Recognition of ribosomal protein uS8 by a nanobody

The surface that this nanobody covers on uS8, a small ribosomal subunit protein from Pseudomonadota, combines two helical stretches with neighbouring loops. The helices present a tyrosine and an alanine among charged side chains, while the loops offer two leucines and backbone groups available for hydrogen bonding.

Target sequence: MFNHPVSDLVAIIRNGYLAKRQTVASPVSKLRENILKILKEEGYILSYSKNNSSERVKFDIHLKYAGHNAPVLNEIEVVSKPGKRIYCNADKIPLVKNGLGMVLLSTSVGVIPDYEARAKNLGGEILLKIF

Starting nanobody: EVQLLESGGGEVQPGGSLRLSCAASGFTFSNTEMSWYRQAPGKQREWVSVISRRGTTVYAESVKGRFTISRDNAKNTLYLQMSSLRAEDTAVYYCAKVRRLSMDSYSLYWGQGTLVTVKP

Predicted complex (target, then binder):
Amino acid sequence: MFNHPVSDLVAIIRNGYLAKRQTVASPVSKLRENILKILKEEGYILSYSKNNSSERVKFDIHLKYAGHNAPVLNEIEVVSKPGKRIYCNADKIPLVKNGLGMVLLSTSVGVIPDYEARAKNLGGEILLKIF
Amino acid sequence: EVQLLESGGGEVQPGGSLRLSCAASGFTFSNTEMSWYRQAPGKQREWVSVISRRGTTVYAESVKGRFTISRDNAKNTLYLQMSSLRAEDTAVYYCAKVRRLSMDSYSLYWGQGTLVTVKP
């Protein structure tokens, strides 16, 4: 059995926010790092860093909250899954919450957000939706 | 009705600078990704830059380090600061926004364009 890295990362983040944690830990991979970089840039997490102080290298992910300890993340959904991969053309990239959210895609140029994929006219595998 | 009105084009010498503006109306500007495209005479329109609703910027390789896209949500205005201009930057510059055609179909809404001429 292989872990699905996107599903695992989404679960780690969602559960961290539900439990009101300040930090959560994730296994390290290139795919996870590519996703975390975009989440940080778009303000869905505060930051992330590699933690080399244990036997296994891990990402420490610092979750972001607004006033009254409210999570900045409202929803996060895995779209493409093992056994049912979901792809789209550039002109079919969905808008999450009429553009208030974001879609992450795996494309020929890497993992990129929906607005970059539309601009570059690139389709790909829809990894996740986030609001 | 959606309106995009570009301005700030003109003639400039190589190495010069220009600042383009795009005044937007008819939609909620602050919730919309915005982009710049350009079309040189006899060539296809090409992407220049995009800025997300939250301010994240991406550039075409040909302009990276020379052009800066920005937005002022209070003024509903998109900007393109161009520096170190070259002859190959001569084009009509268009601002654009995503346009929803159906539930799952999108295209771009374009302005009228503003001409930038870099003279030798």

All structures and outcomes here are computed predictions, with no binding measured. Residues are numbered sequentially along each chain, not by an antibody scheme.

At the start, the binder's CDR2 loop lies across the helices: S52 and T56 hydrogen-bond to target E42 and join V50 against target Y115. In CDR1, E33 forms a salt bridge with target R118, while CDR3 meets the target's loops at D91, L95 and N98. Each round mutates the template, the best design so far, and mutations carry forward only when the variant replaces it.

Round 1. The binder bearing L101I and L108R is predicted to fall far below the template. Neither CDR3 leucine has a steady target contact beforehand, yet the variant cannot be placed on uS8 with confidence. One mutation moves a branch point and the other adds a positive charge, but the contacts do not explain the loss.

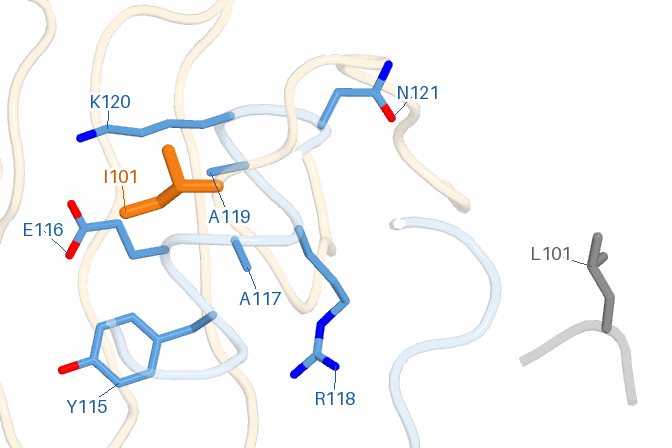
L101I is overlaid on the earlier pose near target R118 and A119, with the old side chain gray, the new one orange and target residues blue. Only one of the repeated predictions is pictured each time, with dashes for its possible hydrogen bonds; only those that persist from model to model count as bonds in the text.

Round 2. If V58Y and R100E are introduced, binding is expected to weaken sharply. In the template, V58 rests against target E116 and R100 hydrogen-bonds to target N98; the variant has no reliable bound arrangement. A bulky ring may crowd the helix, or the reversed charge may suit this acid-rich site poorly.

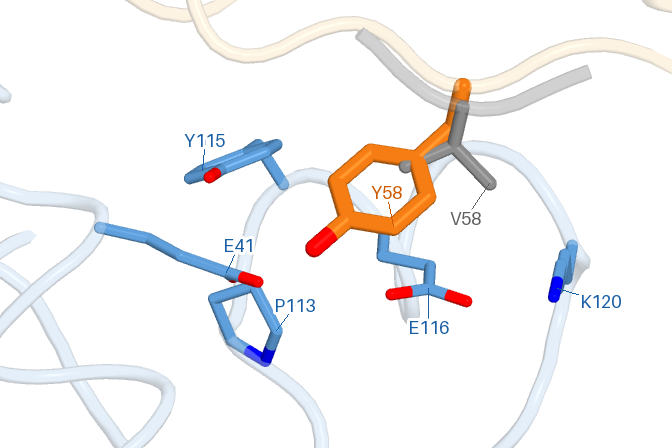
V58Y is shown with target E41, Y115, E116 and K120.

Round 3. Introducing T56S and V58S greatly decreases predicted affinity. Binder T56 bonds to target E42 and leans on Y115, while binder V58 meets target E116. With two serines, the docking becomes uncertain. Serine keeps threonine's hydroxyl, so the loss of nonpolar surface at one or both positions is a plausible cause.

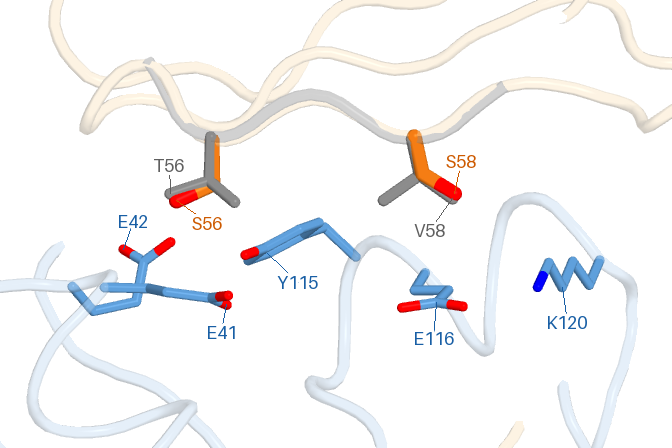
T56S and V58S are overlaid on the earlier pose beside target E42, Y115 and E116.

Round 4. The binder bearing R53N and Y106H underperforms the template by a wide computed margin. Binder R53 lies against target L100 and bonds to its backbone, while binder Y106 touches target L95 and pairs backbone to backbone with D91. No convincing complex emerges for the variant, perhaps because the smaller side chains cover less of the two leucines.

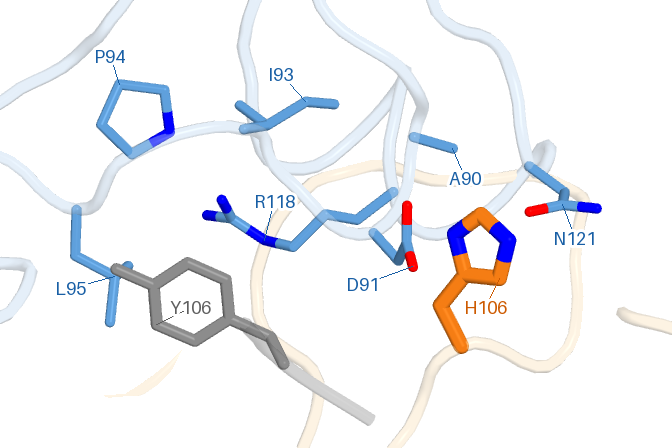
Y106H is overlaid on the earlier pose among target D91, L95 and R118.

Round 5. If L108R is introduced alone, binding is predicted to become much weaker. Binder L108 makes no lasting contact, and with arginine there the nanobody's placement is unreliable. This mutation is thus enough to produce a loss like that of round 1, although the contacts give no reason for it.

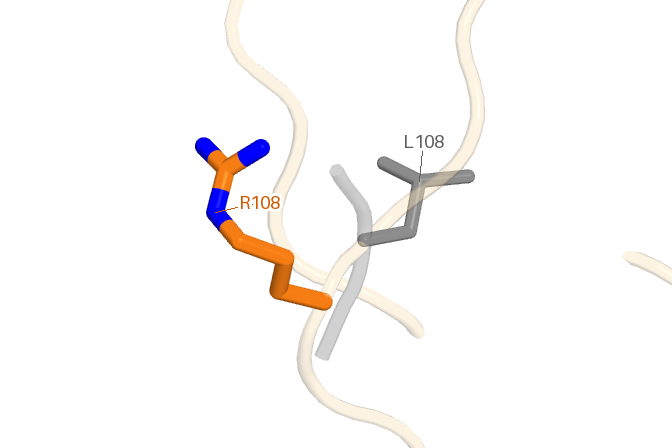
L108R is overlaid on the earlier pose, with no target residue close enough to draw.

Round 6. Introducing T56F and V58W lowers modelled affinity steeply, leaving no well-defined binding mode. Phenylalanine lacks the hydroxyl that threonine offers target E42, and both new rings may be too large for the space beside target Y115 and E116. Together with round 3, this suggests that the CDR2 pair tolerates neither shrinking nor much enlargement.

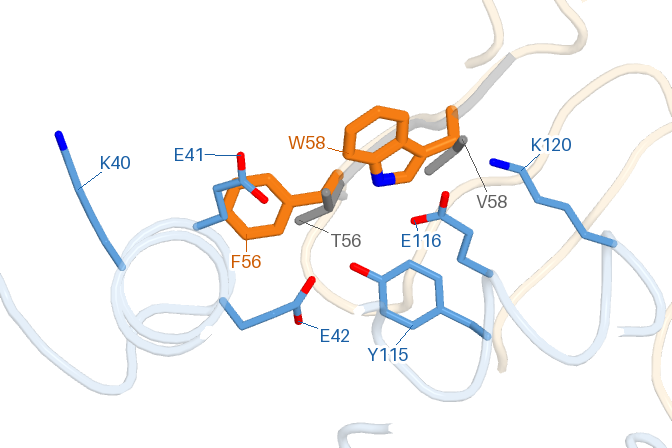
T56F and V58W are overlaid on the earlier pose near target E42, Y115 and E116.

Round 7. The binder bearing R100Q and L101I is predicted to far outperform the template, and replaces it. Where R100 hydrogen-bonds to target N98, Q100 instead settles against target L95. Residue 101 still has no steady contact. Two hydrogen bonds to the target backbone disappear, from binder Y37 to A119 and from binder Y106 to D91. A shorter, neutral side chain may sit better beside the leucine, but isoleucine could also help by shaping CDR3, so the gain belongs to the pair.

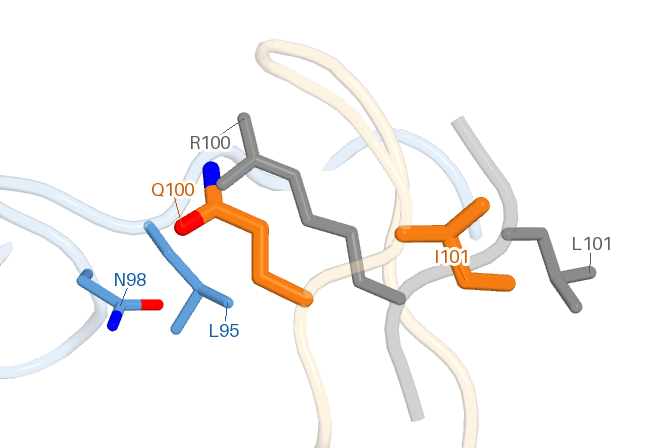
R100Q and L101I are shown with target L95 and N98.

Round 8. If Q100M and S105F are introduced, binding is expected to weaken greatly. Methionine meets target L95 as glutamine does, and binder residue 105 only grazes target D91 in either form. These similar contacts leave the drop unexplained. Losing the polar amide or placing a nonpolar ring at the charged rim could each be costly.

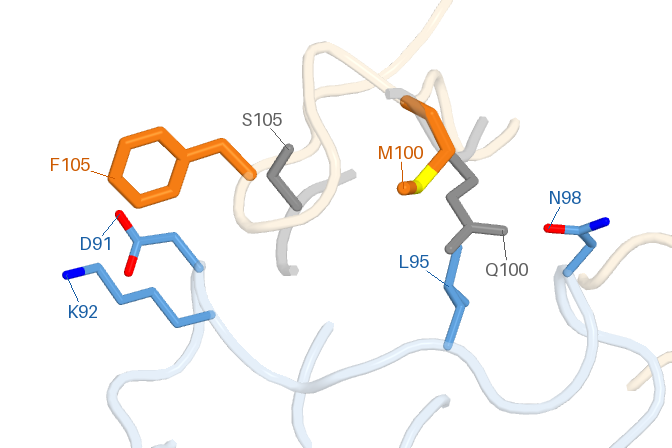
Q100M and S105F are shown with target D91, K92, L95 and N98.

Round 9. Introducing E33I greatly decreases predicted affinity. Isoleucine preserves the contact with target Y115 but cannot make glutamate's salt bridge to target R118. Since this is a single mutation and the packing survives, the charge pair is probably the main contribution of this CDR1 position.

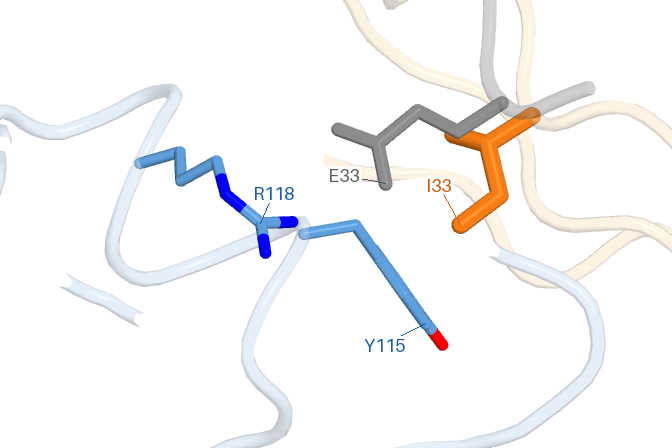
E33I is shown with target Y115 and R118.

Round 10. The binder bearing N31I underperforms the template in the prediction. Both asparagine and isoleucine lie against target L100, so the contacts do not account for the difference. A leucine neighbour does not guarantee a benefit from added hydrophobicity, and the polar amide may better suit the solvation or shape of CDR1.

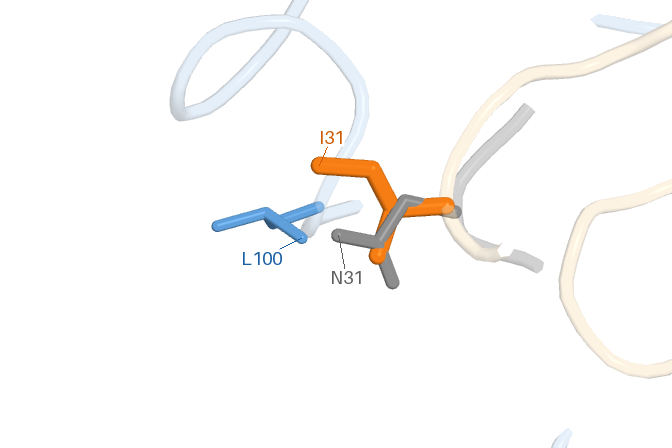
N31I is shown with target L100.

Round 11. If S105G and Y106F are introduced, binding is expected to stay about the same, and the template is retained. Binder Y106 by now rests against target D91 and R118 and hydrogen-bonds to the backbone of A90. Phenylalanine keeps the packing without that bond, while G105 only brushes target D91 and K92. The ring appears to matter more than its hydroxyl, unless glycine offsets a loss.

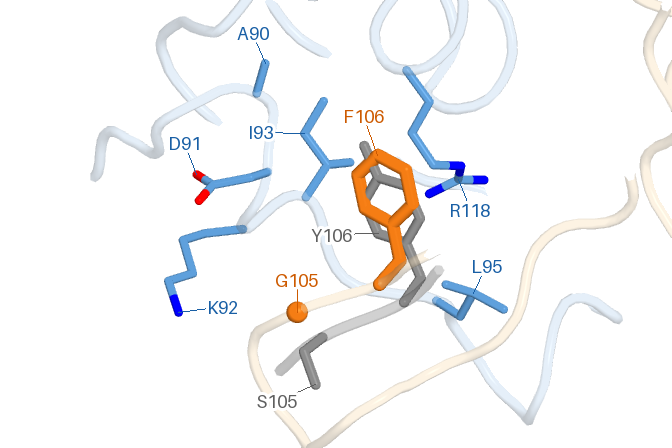
S105G and Y106F are shown with target A90, D91, K92 and R118.

Round 12. Introducing L108R increases predicted affinity, and this variant becomes the template. Leucine has no steady partner, whereas arginine, a long hydrogen-bond donor, reaches the backbone of target R118. Binder Y106 also gains packing against target A90. The same mutation is strongly unfavorable in round 5, and the two backgrounds differ only by R100Q and L101I. That pair presumably positions CDR3 so that the arginine becomes useful.

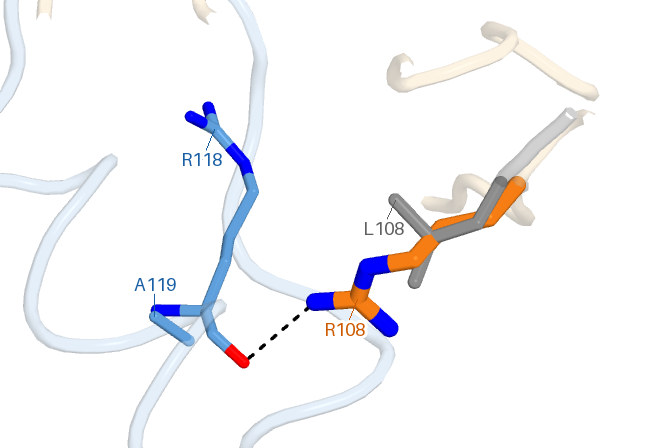
L108R is shown with target R118 and A119.

Round 13. The binder bearing V50D is predicted to do far worse than the template. Valine fits against target Y115 and A119, and with aspartate the complex is no longer modelled with confidence. Burying a carboxylate on this largely nonpolar patch would probably strip away its water without supplying a compensating partner.

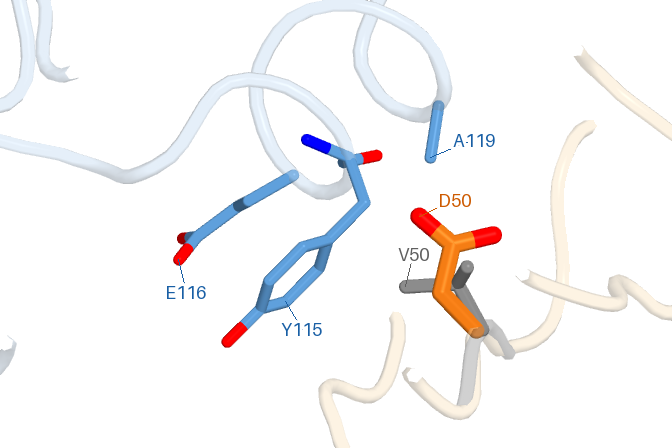
V50D is overlaid on the earlier pose beside target Y115, E116 and A119.

Round 14. If R53Y and D104N are introduced, computed binding weakens severely. Beforehand, binder R53 lies along target L100, and binder D104 skims target D91 and K92; afterwards no dependable orientation is found. Both replacements of R53 accompany large losses, which hints that its flexible, charged chain is useful, but neither is tested alone.

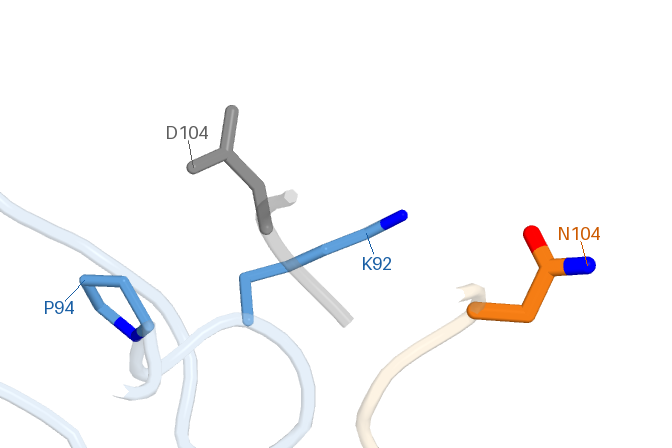
D104N is overlaid on the earlier pose near target K92 and P94.

Round 15. Introducing T56I and V98Y decreases modelled affinity. Isoleucine still touches target E41 and Y115 but loses threonine's hydrogen bonds to E42 and the E41 backbone. Binder Y98 presses against target L95 and R118, which valine scarcely reaches, and CDR3 gains contacts with target K92 and I93. However, the bonds from binder S52 to target E42 and binder Y106 to target A90 vanish, as does the packing of binder V50 on target Y115. The added CDR3 contacts seem not to repay the disruption around CDR2.

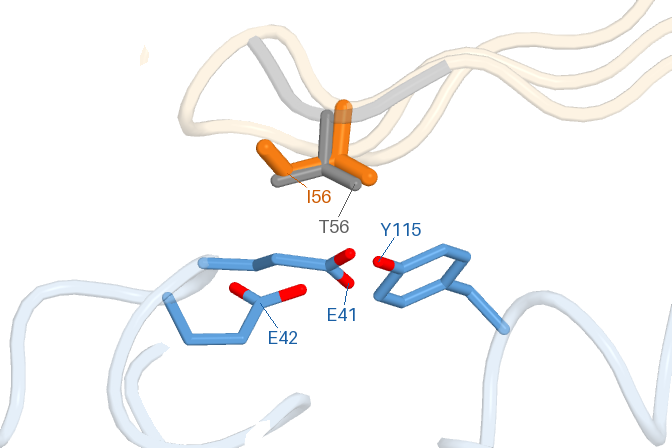
T56I is shown with target E41, E42 and Y115.

Round 16. The binder bearing S105G and R108E is predicted to trail the template by a large margin. Glutamate loses arginine's bond to the backbone of target R118, and glycine gives up serine's faint contact with target D91 and K92. Binder S52 and T56 also lose bonds to target E42 and E41, respectively. Because S105G is tolerated alongside Y106F in round 11, the charge reversal is the likelier cause, though it is not isolated.

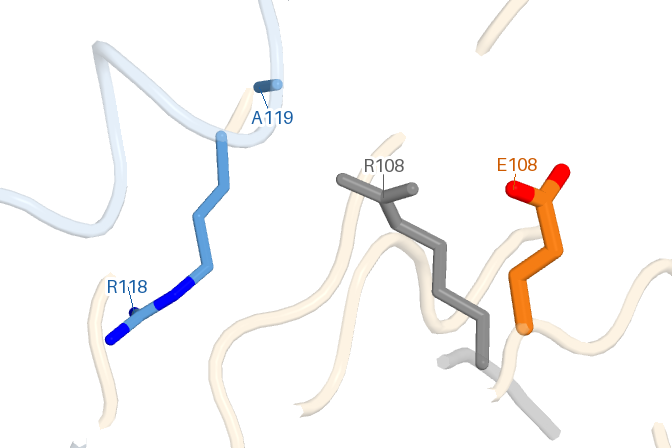
R108E is shown with target R118 and A119.

The best design of the series is the template from round 12, carrying R100Q, L101I and L108R. It ranks far above the start, and its interface is predicted with confidence.

Final nanobody: EVQLLESGGGEVQPGGSLRLSCAASGFTFSNTEMSWYRQAPGKQREWVSVISRRGTTVYAESVKGRFTISRDNAKNTLYLQMSSLRAEDTAVYYCAKVRQISMDSYSRYWGQGTLVTVKP

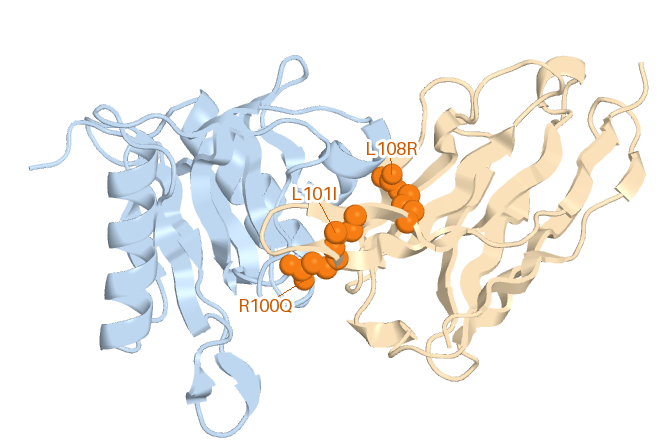
The final complex shows the target in pale blue and the binder in pale orange, with the side chains from R100Q, L101I and L108R as orange spheres.

On the helical face of uS8, the predictions favor a binder with glutamate at 33 to pair with target R118, a compact nonpolar residue at 50 against target Y115 and A119, and small hydroxyl-bearing residues at 52 and 56 for target E42. They favor keeping binder N31 beside target L100 and, on evidence from paired mutations only, binder R53, T56 and V58. In CDR3 they favor Q100 against target L95 together with I101, an aromatic ring of tyrosine or phenylalanine at 106, and arginine at 108 to reach the target backbone, but only once Q100 and I101 are present. The changes they disfavor are an acid at 50, isoleucine at 31 or 33, joint shrinking or enlargement of 56 and 58, and, less certainly, a negative charge at 100 or 108.